A binder for this site on muconolactone Delta-isomerase has a mixed chemical problem to solve. Much of the surface is loop, where exposed backbone groups offer hydrogen bonds, and its hydrophobic side chains lie among both acidic and basic ones. A partner has to cover the nonpolar parts while compensating any polar group it takes away from water. All the structures and binding outcomes described here come from computation, and none has been measured.

The target sequence is: MREFLVEITTTIPEGTDPAVVDERRAAEAVRARELAAAGHLVRLWRPVGELRSIGLWRASDEAALREEVLGTLPLRAWMTHVVTPVESHPNDPGRPASAQ

The starting binder, a helical miniprotein of 80 residues, is: SREKYERAKARLEELRRAFRNGEEIEEEQLNELERMFQELIREIAGNEDMEALYFRALVARQFLKDLVKRWYARKRREQQ

Here is the predicted structure of the unmutated complex.
């Protein structure tokens, strides 16, 4: 699978029922665990104090990532994405031992 | 921290109502509320046990930022 750095910004429409926000957040956590178990979500960070995430994702290509992975997130209607295809840098300390 | 969130949210709703009704809002009232949210967010950031509250706080601050934008836009029109 190919790897992608994905930056997600979440914008909640003004007037959204707080109960709906809580429900979607909880559903998002469940879906994220499923995607991690399936090998699609590798790492996920939150920029401190921001309604955003930065993550390392895997899919067969960018179209599959957008449509079949990111497109299944419960909060997707409130999200925008910036997707950057990435590869291992020669100086990445996380490179597989066999590749060294 | 739940109590601080509830106070900040209640204040946000008061200022939103005042804005809708055309009532005067002082810039310092907005700045004070921004500081309340910043302090709350700093207190609970990174605490996994408070994730639901943290998410709500981030959402409420987003709504405050939208209110501040509209408030400045109205002030600009009033000065023209």
């Amino acid at each position: 699978m190919r790897e992608f750095l994905v930056e997600i910004t979440t914008t909640i429409p003004e007037g959204t029922d707080p109960a709906v926000v809580d429900e979607r957040r909880a559903a998002e956590a469940v879906r994220a665990r499923e995607l991690a178990a399936a090998g699609h979500l590798v790492r996920l960070w939150r920029p401190v104090g921001e309604l955003r995430s930065i993550g390392l994702w895997r899919a067969s290509d960018e179209a599959a990532l957008r449509e079949e992975v990111l497109g299944t997130l419960p909060l997707r209607a409130w999200m925008t994405h910036v997707v950057t295809p990435v590869e291992s840098h020669p100086n990445d300390p996380g490179r597989p031992a066999s590749a060294q | 921290s739940r109590e601080k969130y509830e106070r900040a949210k209640a204040r946000l709703e008061e200022l939103r109502r005042a804005f809708r009704n055309g009532e005067e809002i002082e810039e310092e009232q907005l700045n004070e509320l921004e500081r309340m949210f910043q302090e709350l967010i700093r207190e609970i950031a990174g605490n996994e046990d408070m994730e639901a509250l943290y998410f709500r706080a981030l959402v409420a601050r987003q709504f405050l930022k939208d209110l501040v934008k509209r408030w400045y836009a109205r002030k600009r029109r009033e000065q023209q």

The binder works mostly through its third helix. Its Tyr54, Leu58 and Arg61 face the target loop running from Arg46 to Leu51, while its Val59, Gln62 and Phe63 face the target stretch from Thr10 to Glu14. Binder Phe55 lies against target Val21, Arg25 and Leu51. Salt bridges join binder Glu51 to target Arg46, binder Arg56 to target Asp22, and binder Arg16 and Arg70 to target Glu14. Each round is judged against the parent sequence, meaning the best design so far.

In round 1, I41V/D66N is predicted to enhance affinity, and it becomes the parent sequence. Binder Asp66 has no steady contact, whereas Asn66 hydrogen-bonds to target Glu14. Exchanging a carboxylate for an amide plausibly removes repulsion while supplying a donor. Binder position 41, in the second helix, only grazes target Gly49 either way, so Asn66 is the likelier contributor, though the pair is not separated.

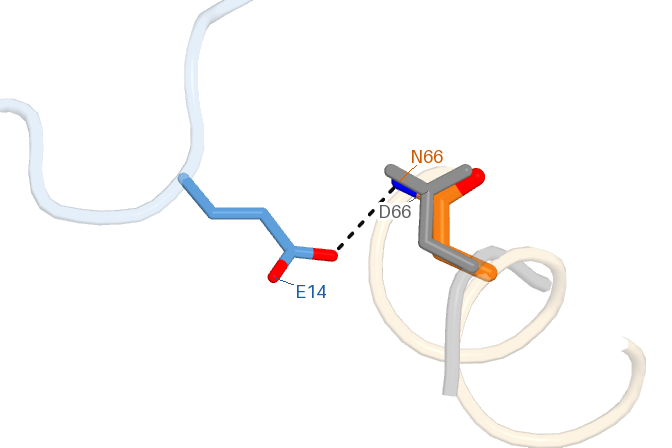
D66N beside target Glu14, with the old side chain in gray, the new one in orange and target residues in blue. These views use one predicted model apiece and draw its polar contacts as dashes; the description keeps to bonds found in a majority of the models.

Round 2 examines L58F/Q62Y, and the result is a large predicted loss relative to the parent sequence, which stays. Binder Leu58 nestles against target Arg46, Gly49, Glu50 and Leu51. Binder Gln62 hydrogen-bonds to the backbone of target Thr10 and Ile12 and rests on Thr11. The variant cannot be placed with confidence, so we can only infer that aromatic rings fit poorly at one or both positions.

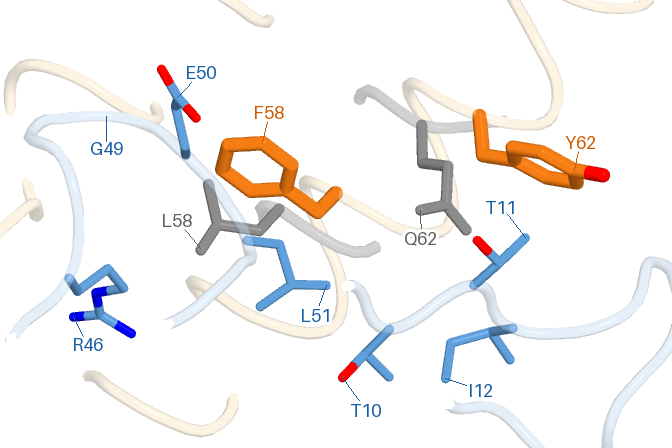
L58F/Q62Y with target Thr10, Thr11, Ile12 and the Arg46 to Leu51 region.

With I44F/R61K in round 3, the complex is predicted to form more readily, and both substitutions are carried forward. Binder Lys61 keeps the hydrogen bond that arginine makes to the backbone of target Gly49, and binder Val41 now settles against that glycine. Binder position 44 makes no steady target contact before or after. A small adjustment of the second helix could explain the gain, but the contacts do not say which substitution is responsible.

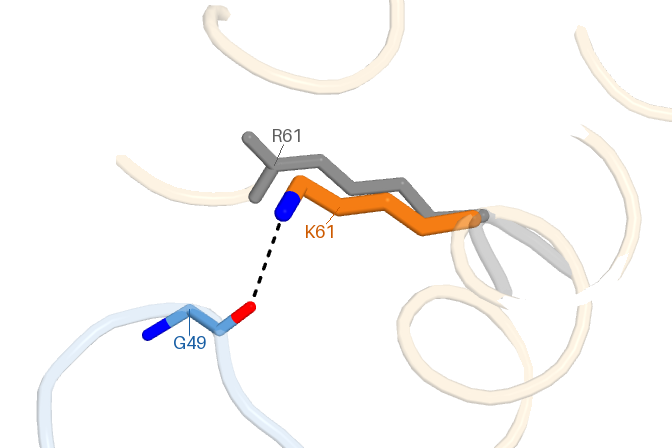
R61K beside target Gly49.

For R7E/A52D in round 4, the model predicts impaired binding, and the pair is dropped. Binder Ala52 only brushes target Arg25, while Asp52 forms a salt bridge with it. However, binder Val41 loses its packing on target Gly49, and binder position 7 stays out of contact. An added salt bridge need not pay for itself: aspartate is costly to desolvate and a poorer helix former than alanine, and either might matter here.

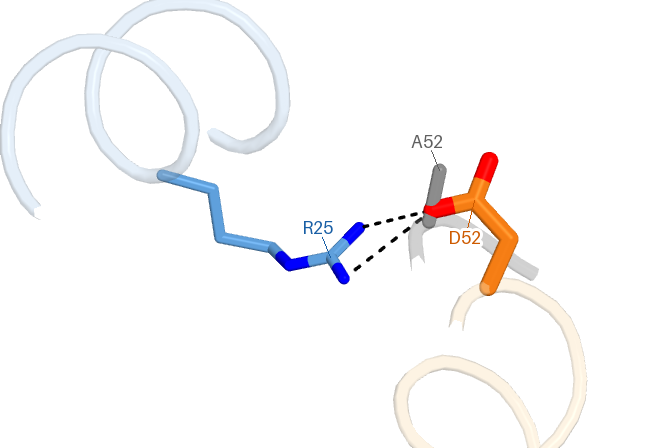
A52D beside target Arg25.

When F55E/Q62L is introduced in round 5, the modelled complex is much weaker, and the parent sequence is kept. No reliable bound arrangement emerges. Glutamate puts a charge where binder Phe55 covers target Val21, Arg25 and Leu51, and leucine cannot make the backbone hydrogen bonds of binder Gln62. Either mismatch could be enough.

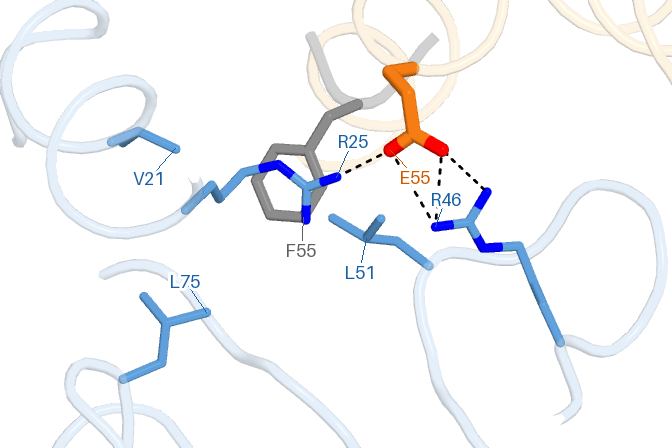
F55E with target Val21, Arg25, Arg46, Leu51 and Leu75.

In round 6, R16E/L58M is predicted to reduce affinity and is set aside. Binder Glu16, in the first helix, gives up the arginine's salt bridge to target Glu14. Binder Met58 touches the same target residues as leucine, and binder Tyr54 gains packing on target Gly49. The charge reversal is an obvious suspect, but flexible methionine may also pay more to hold its position.

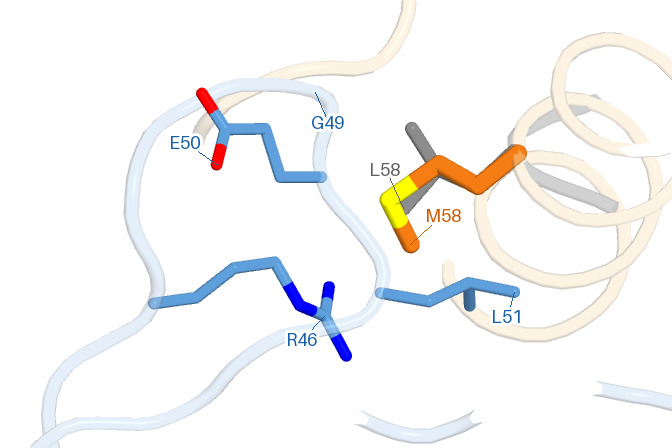
L58M with target Arg46, Gly49, Glu50 and Leu51.

Round 7 tests Q62S/F63N, and the prediction is a large loss, so neither substitution is kept. Binder Ser62 makes no steady contact, presumably being too short to reach the backbone that glutamine binds. Binder Phe63 spans target Ile12, Pro13 and Glu14, but Asn63 touches only Glu14, and binder Asn66 loses its hydrogen bond too. New contacts from binder Glu51 to target Arg25 and binder Phe55 to target Ile12 do not appear to compensate.

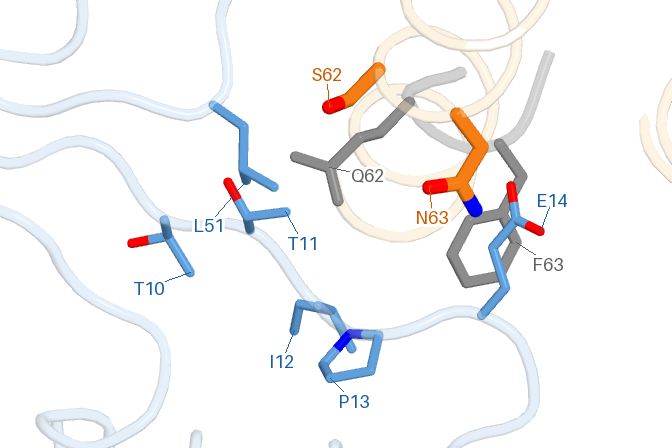
Q62S/F63N with target Thr10 through Glu14 and Leu51.

Upon L64F/N66R in round 8, the complex is expected to form more readily, and this variant becomes the parent sequence. Where binder Asn66 hydrogen-bonds to target Glu14, Arg66 lies against that residue and hydrogen-bonds to the backbone of target Ile12. A long, positive side chain seems well suited to an acidic loop with accessible backbone. Binder position 64 has no steady target contact as either residue, although Phe64 could help indirectly.

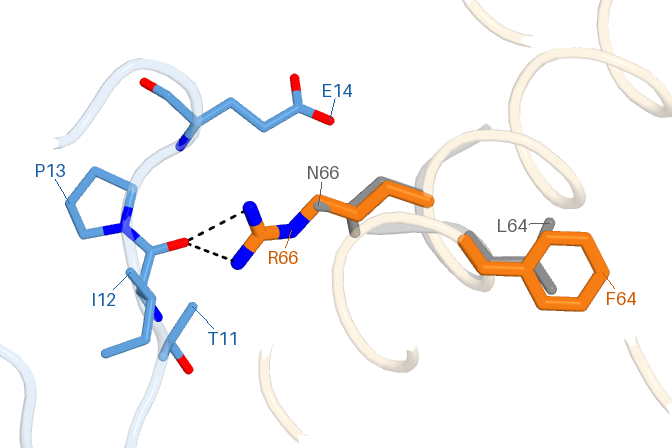
L64F/N66R with target Thr11, Ile12, Pro13 and Glu14.

The model's verdict on Y54I/V59I in round 9 is severely impaired binding, with no trustworthy pose, so the parent sequence stands. Binder Tyr54 rests on target Arg46 and hydrogen-bonds to the backbone of Gly49, and isoleucine offers neither its ring nor its hydroxyl. Binder Val59 sits against target Ile12, where an extra carbon might also cause crowding.

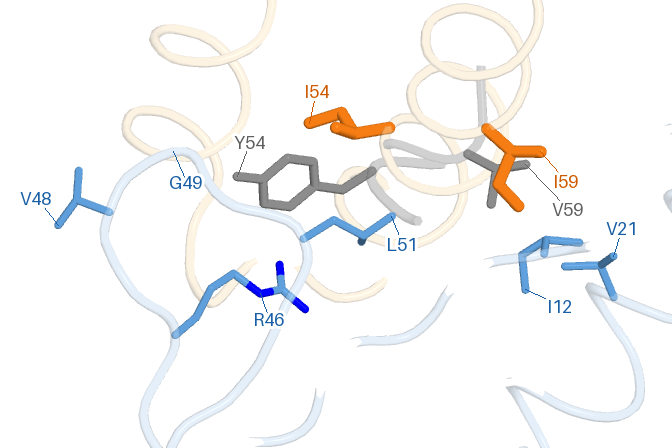
Y54I/V59I with target Ile12, Val21, Arg46, Val48, Gly49 and Leu51.

When R16F/L58Y is introduced in round 10, the predicted complex is far weaker, and the variant is discarded. Its position on the target is uncertain. Phenylalanine cannot reproduce the salt bridge from binder Arg16 to target Glu14, and tyrosine puts a ring where binder Leu58 meets target Arg46, Gly49 and Leu51. Together with round 2, this suggests limited room at position 58.

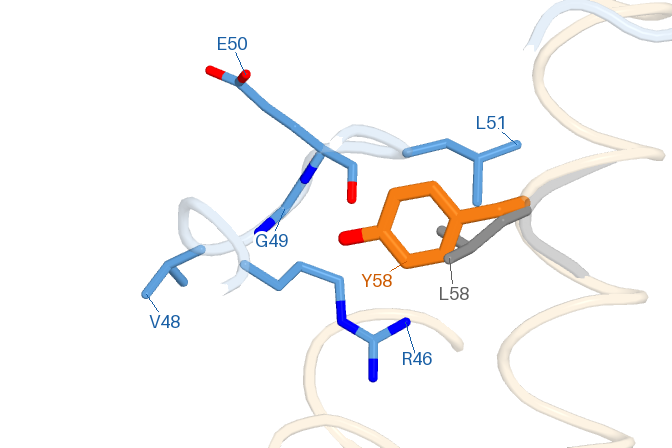
L58Y with target Arg46 and Val48 through Leu51.

In round 11, L58G/R66S is predicted to reduce affinity sharply and is not retained. Binder Gly58 scarcely reaches target Leu51, and binder Ser66 loses the arginine's hold on target Ile12 and Glu14. Binder Gln62, Phe63 and Arg70 also lose contacts, with target Thr11, Ile12 and Glu14 respectively, despite some gains for binder Arg16 and Tyr54. Glycine probably leaves a gap and loosens the helix, so shrinking position 58 looks no more promising than enlarging it.

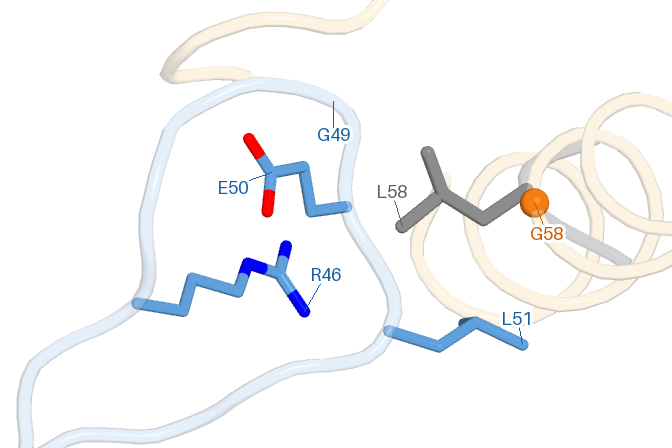
L58G with target Arg46, Gly49, Glu50 and Leu51.

Round 12 looks at R16T/Y54F, and the computed result is a large loss that leaves the parent sequence in place. No dependable pose is found. Binder Thr16 has no charge to offer target Glu14, while binder Phe54 keeps the ring but lacks the hydroxyl that can bond to target Gly49. That single oxygen may matter greatly, though the accompanying substitution prevents a firm conclusion.

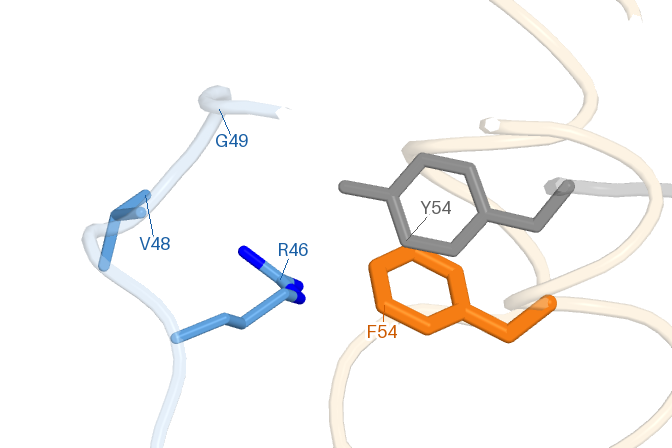
Y54F with target Arg46, Val48 and Gly49.

With R16Y/V59S in round 13, the complex is predicted to form less readily, and the pair is dropped. Binder Tyr16 only skims target Glu14, in place of a salt bridge. Binder Ser59 still touches target Ile12, but binder Gln62 loses its hydrogen bond to that residue, and binder Phe63 slips off Ile12 and Pro13. Binder Phe55 picks up target Ile12 and Leu75 instead. Valine's particular shape may help keep its neighbors aligned.

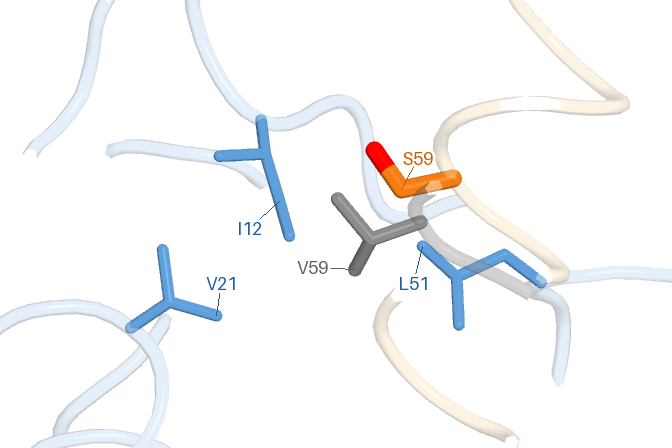
V59S with target Ile12, Val21 and Leu51.

For R16D/A52V in round 14, the model predicts essentially unaltered binding, and the parent sequence is retained. Binder Val52 brushes target Arg25 much as alanine does, and binder Phe63 loses touch with target Pro13. More informative is binder Asp16, which abandons the salt bridge to target Glu14 at no evident cost. Unless valine hides a penalty, that bridge is dispensable, which shifts suspicion in rounds 6, 10, 12 and 13 toward the substitutions at positions 58, 54 and 59.

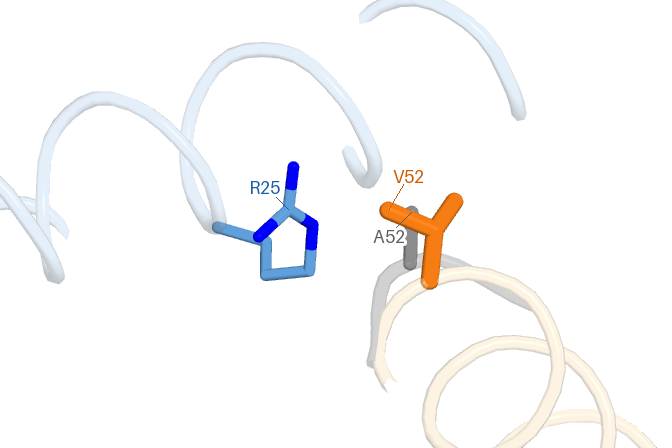
A52V beside target Arg25.

When E51Q/Y54F is introduced in round 15, the modelled complex is much weaker and cannot be confidently positioned, so the parent sequence stays. Glutamine removes the charge that pairs binder Glu51 with target Arg46. Binder Phe54 again lacks the hydroxyl, and its appearance in a large loss with a different partner strengthens the case for the tyrosine's hydrogen bond to target Gly49.

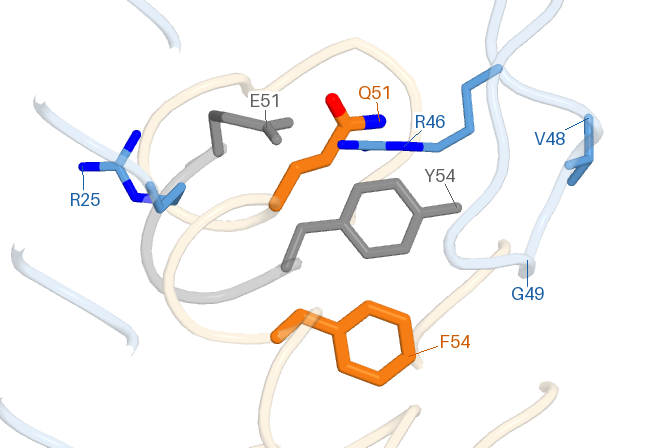
E51Q/Y54F laid onto the earlier design's pose, with target Arg25, Arg46, Val48 and Gly49.

In round 16, R16H/F55A is predicted to lower affinity and is set aside. Binder His16 makes no steady contact in place of the salt bridge. Binder Ala55 still touches target Arg25 but loses Val21 and Leu51, and binder Phe63 leaves target Pro13. Binder Glu51 gains a bridge to target Arg25, and binder Gln62 reaches target Leu51. Given round 14, lost hydrophobic coverage at position 55 is the likelier cause.

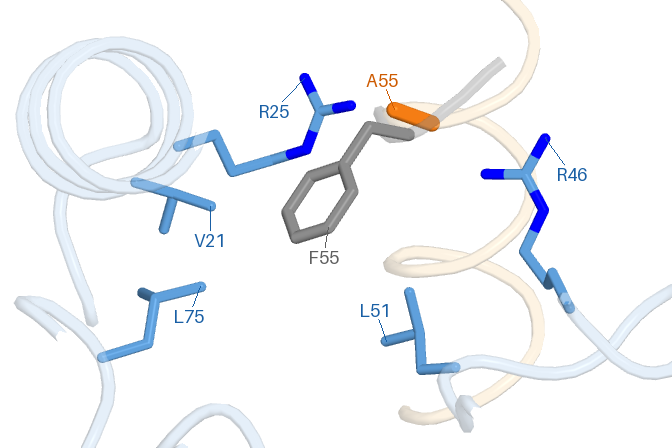
F55A with target Val21, Arg25, Arg46, Leu51 and Leu75.

Round 17 examines F55N/R66E, and the prediction is a large loss, so the variant is rejected. Binder Asn55 hydrogen-bonds to target Arg25 and Arg46 but gives up the phenylalanine's contact with Val21 and Leu51, although binder Gln62 now touches Leu51. Binder Glu66 loses the arginine's contacts and returns a negative charge to the neighborhood of target Glu14. The new hydrogen bonds seem a poor exchange for these losses.

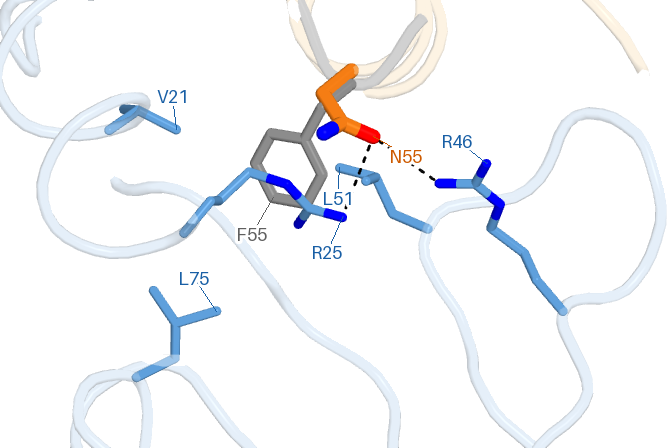
F55N with target Val21, Arg25, Arg46, Leu51 and Leu75.

The best design overall comes from round 8 and carries I41V/I44F/R61K/L64F/D66R relative to the start. It is predicted to bind far better than the starting binder, with a confidently modelled interface.

Its sequence is: SREKYERAKARLEELRRAFRNGEEIEEEQLNELERMFQELVREFAGNEDMEALYFRALVAKQFFKRLVKRWYARKRREQQ

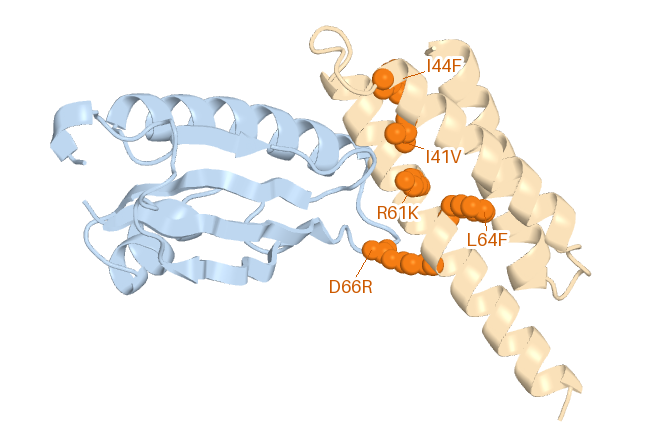
The final complex, with the target in pale blue, the binder in pale orange and side chains that differ from the start as orange spheres.

What the predictions favor on this target is a closely fitted hydrophobic center on the binder's third helix, flanked by hydrogen bonds to target backbone. Since substitutions come in pairs, each preference is an inference. The center calls for phenylalanine at binder position 55 over target Val21 and Leu51, leucine at 58 against the Gly49 loop, valine at 59 against Ile12, and phenylalanine at 63 along Ile12 to Glu14. The backbone bonds come from binder Tyr54 and Lys61 to target Gly49, and from binder Gln62 to target Thr10 and Ile12. At binder position 66, the favored residue is arginine, which reaches both target Ile12 and Glu14.

The salt bridges from binder Glu51, Arg56 and Arg70 persist in the best design but are never tested alone, while the one from Arg16 appears optional. Binder Val41, Phe44 and Phe64 accompany predicted gains without a demonstrated role of their own. The predictions argue against rings or glycine at binder position 58, small or polar residues at 55, loss of the hydroxyl at 54 or the long amide at 62, and an acid at 66. They also give little reason to trade hydrophobic packing for new polar contacts with target Arg25.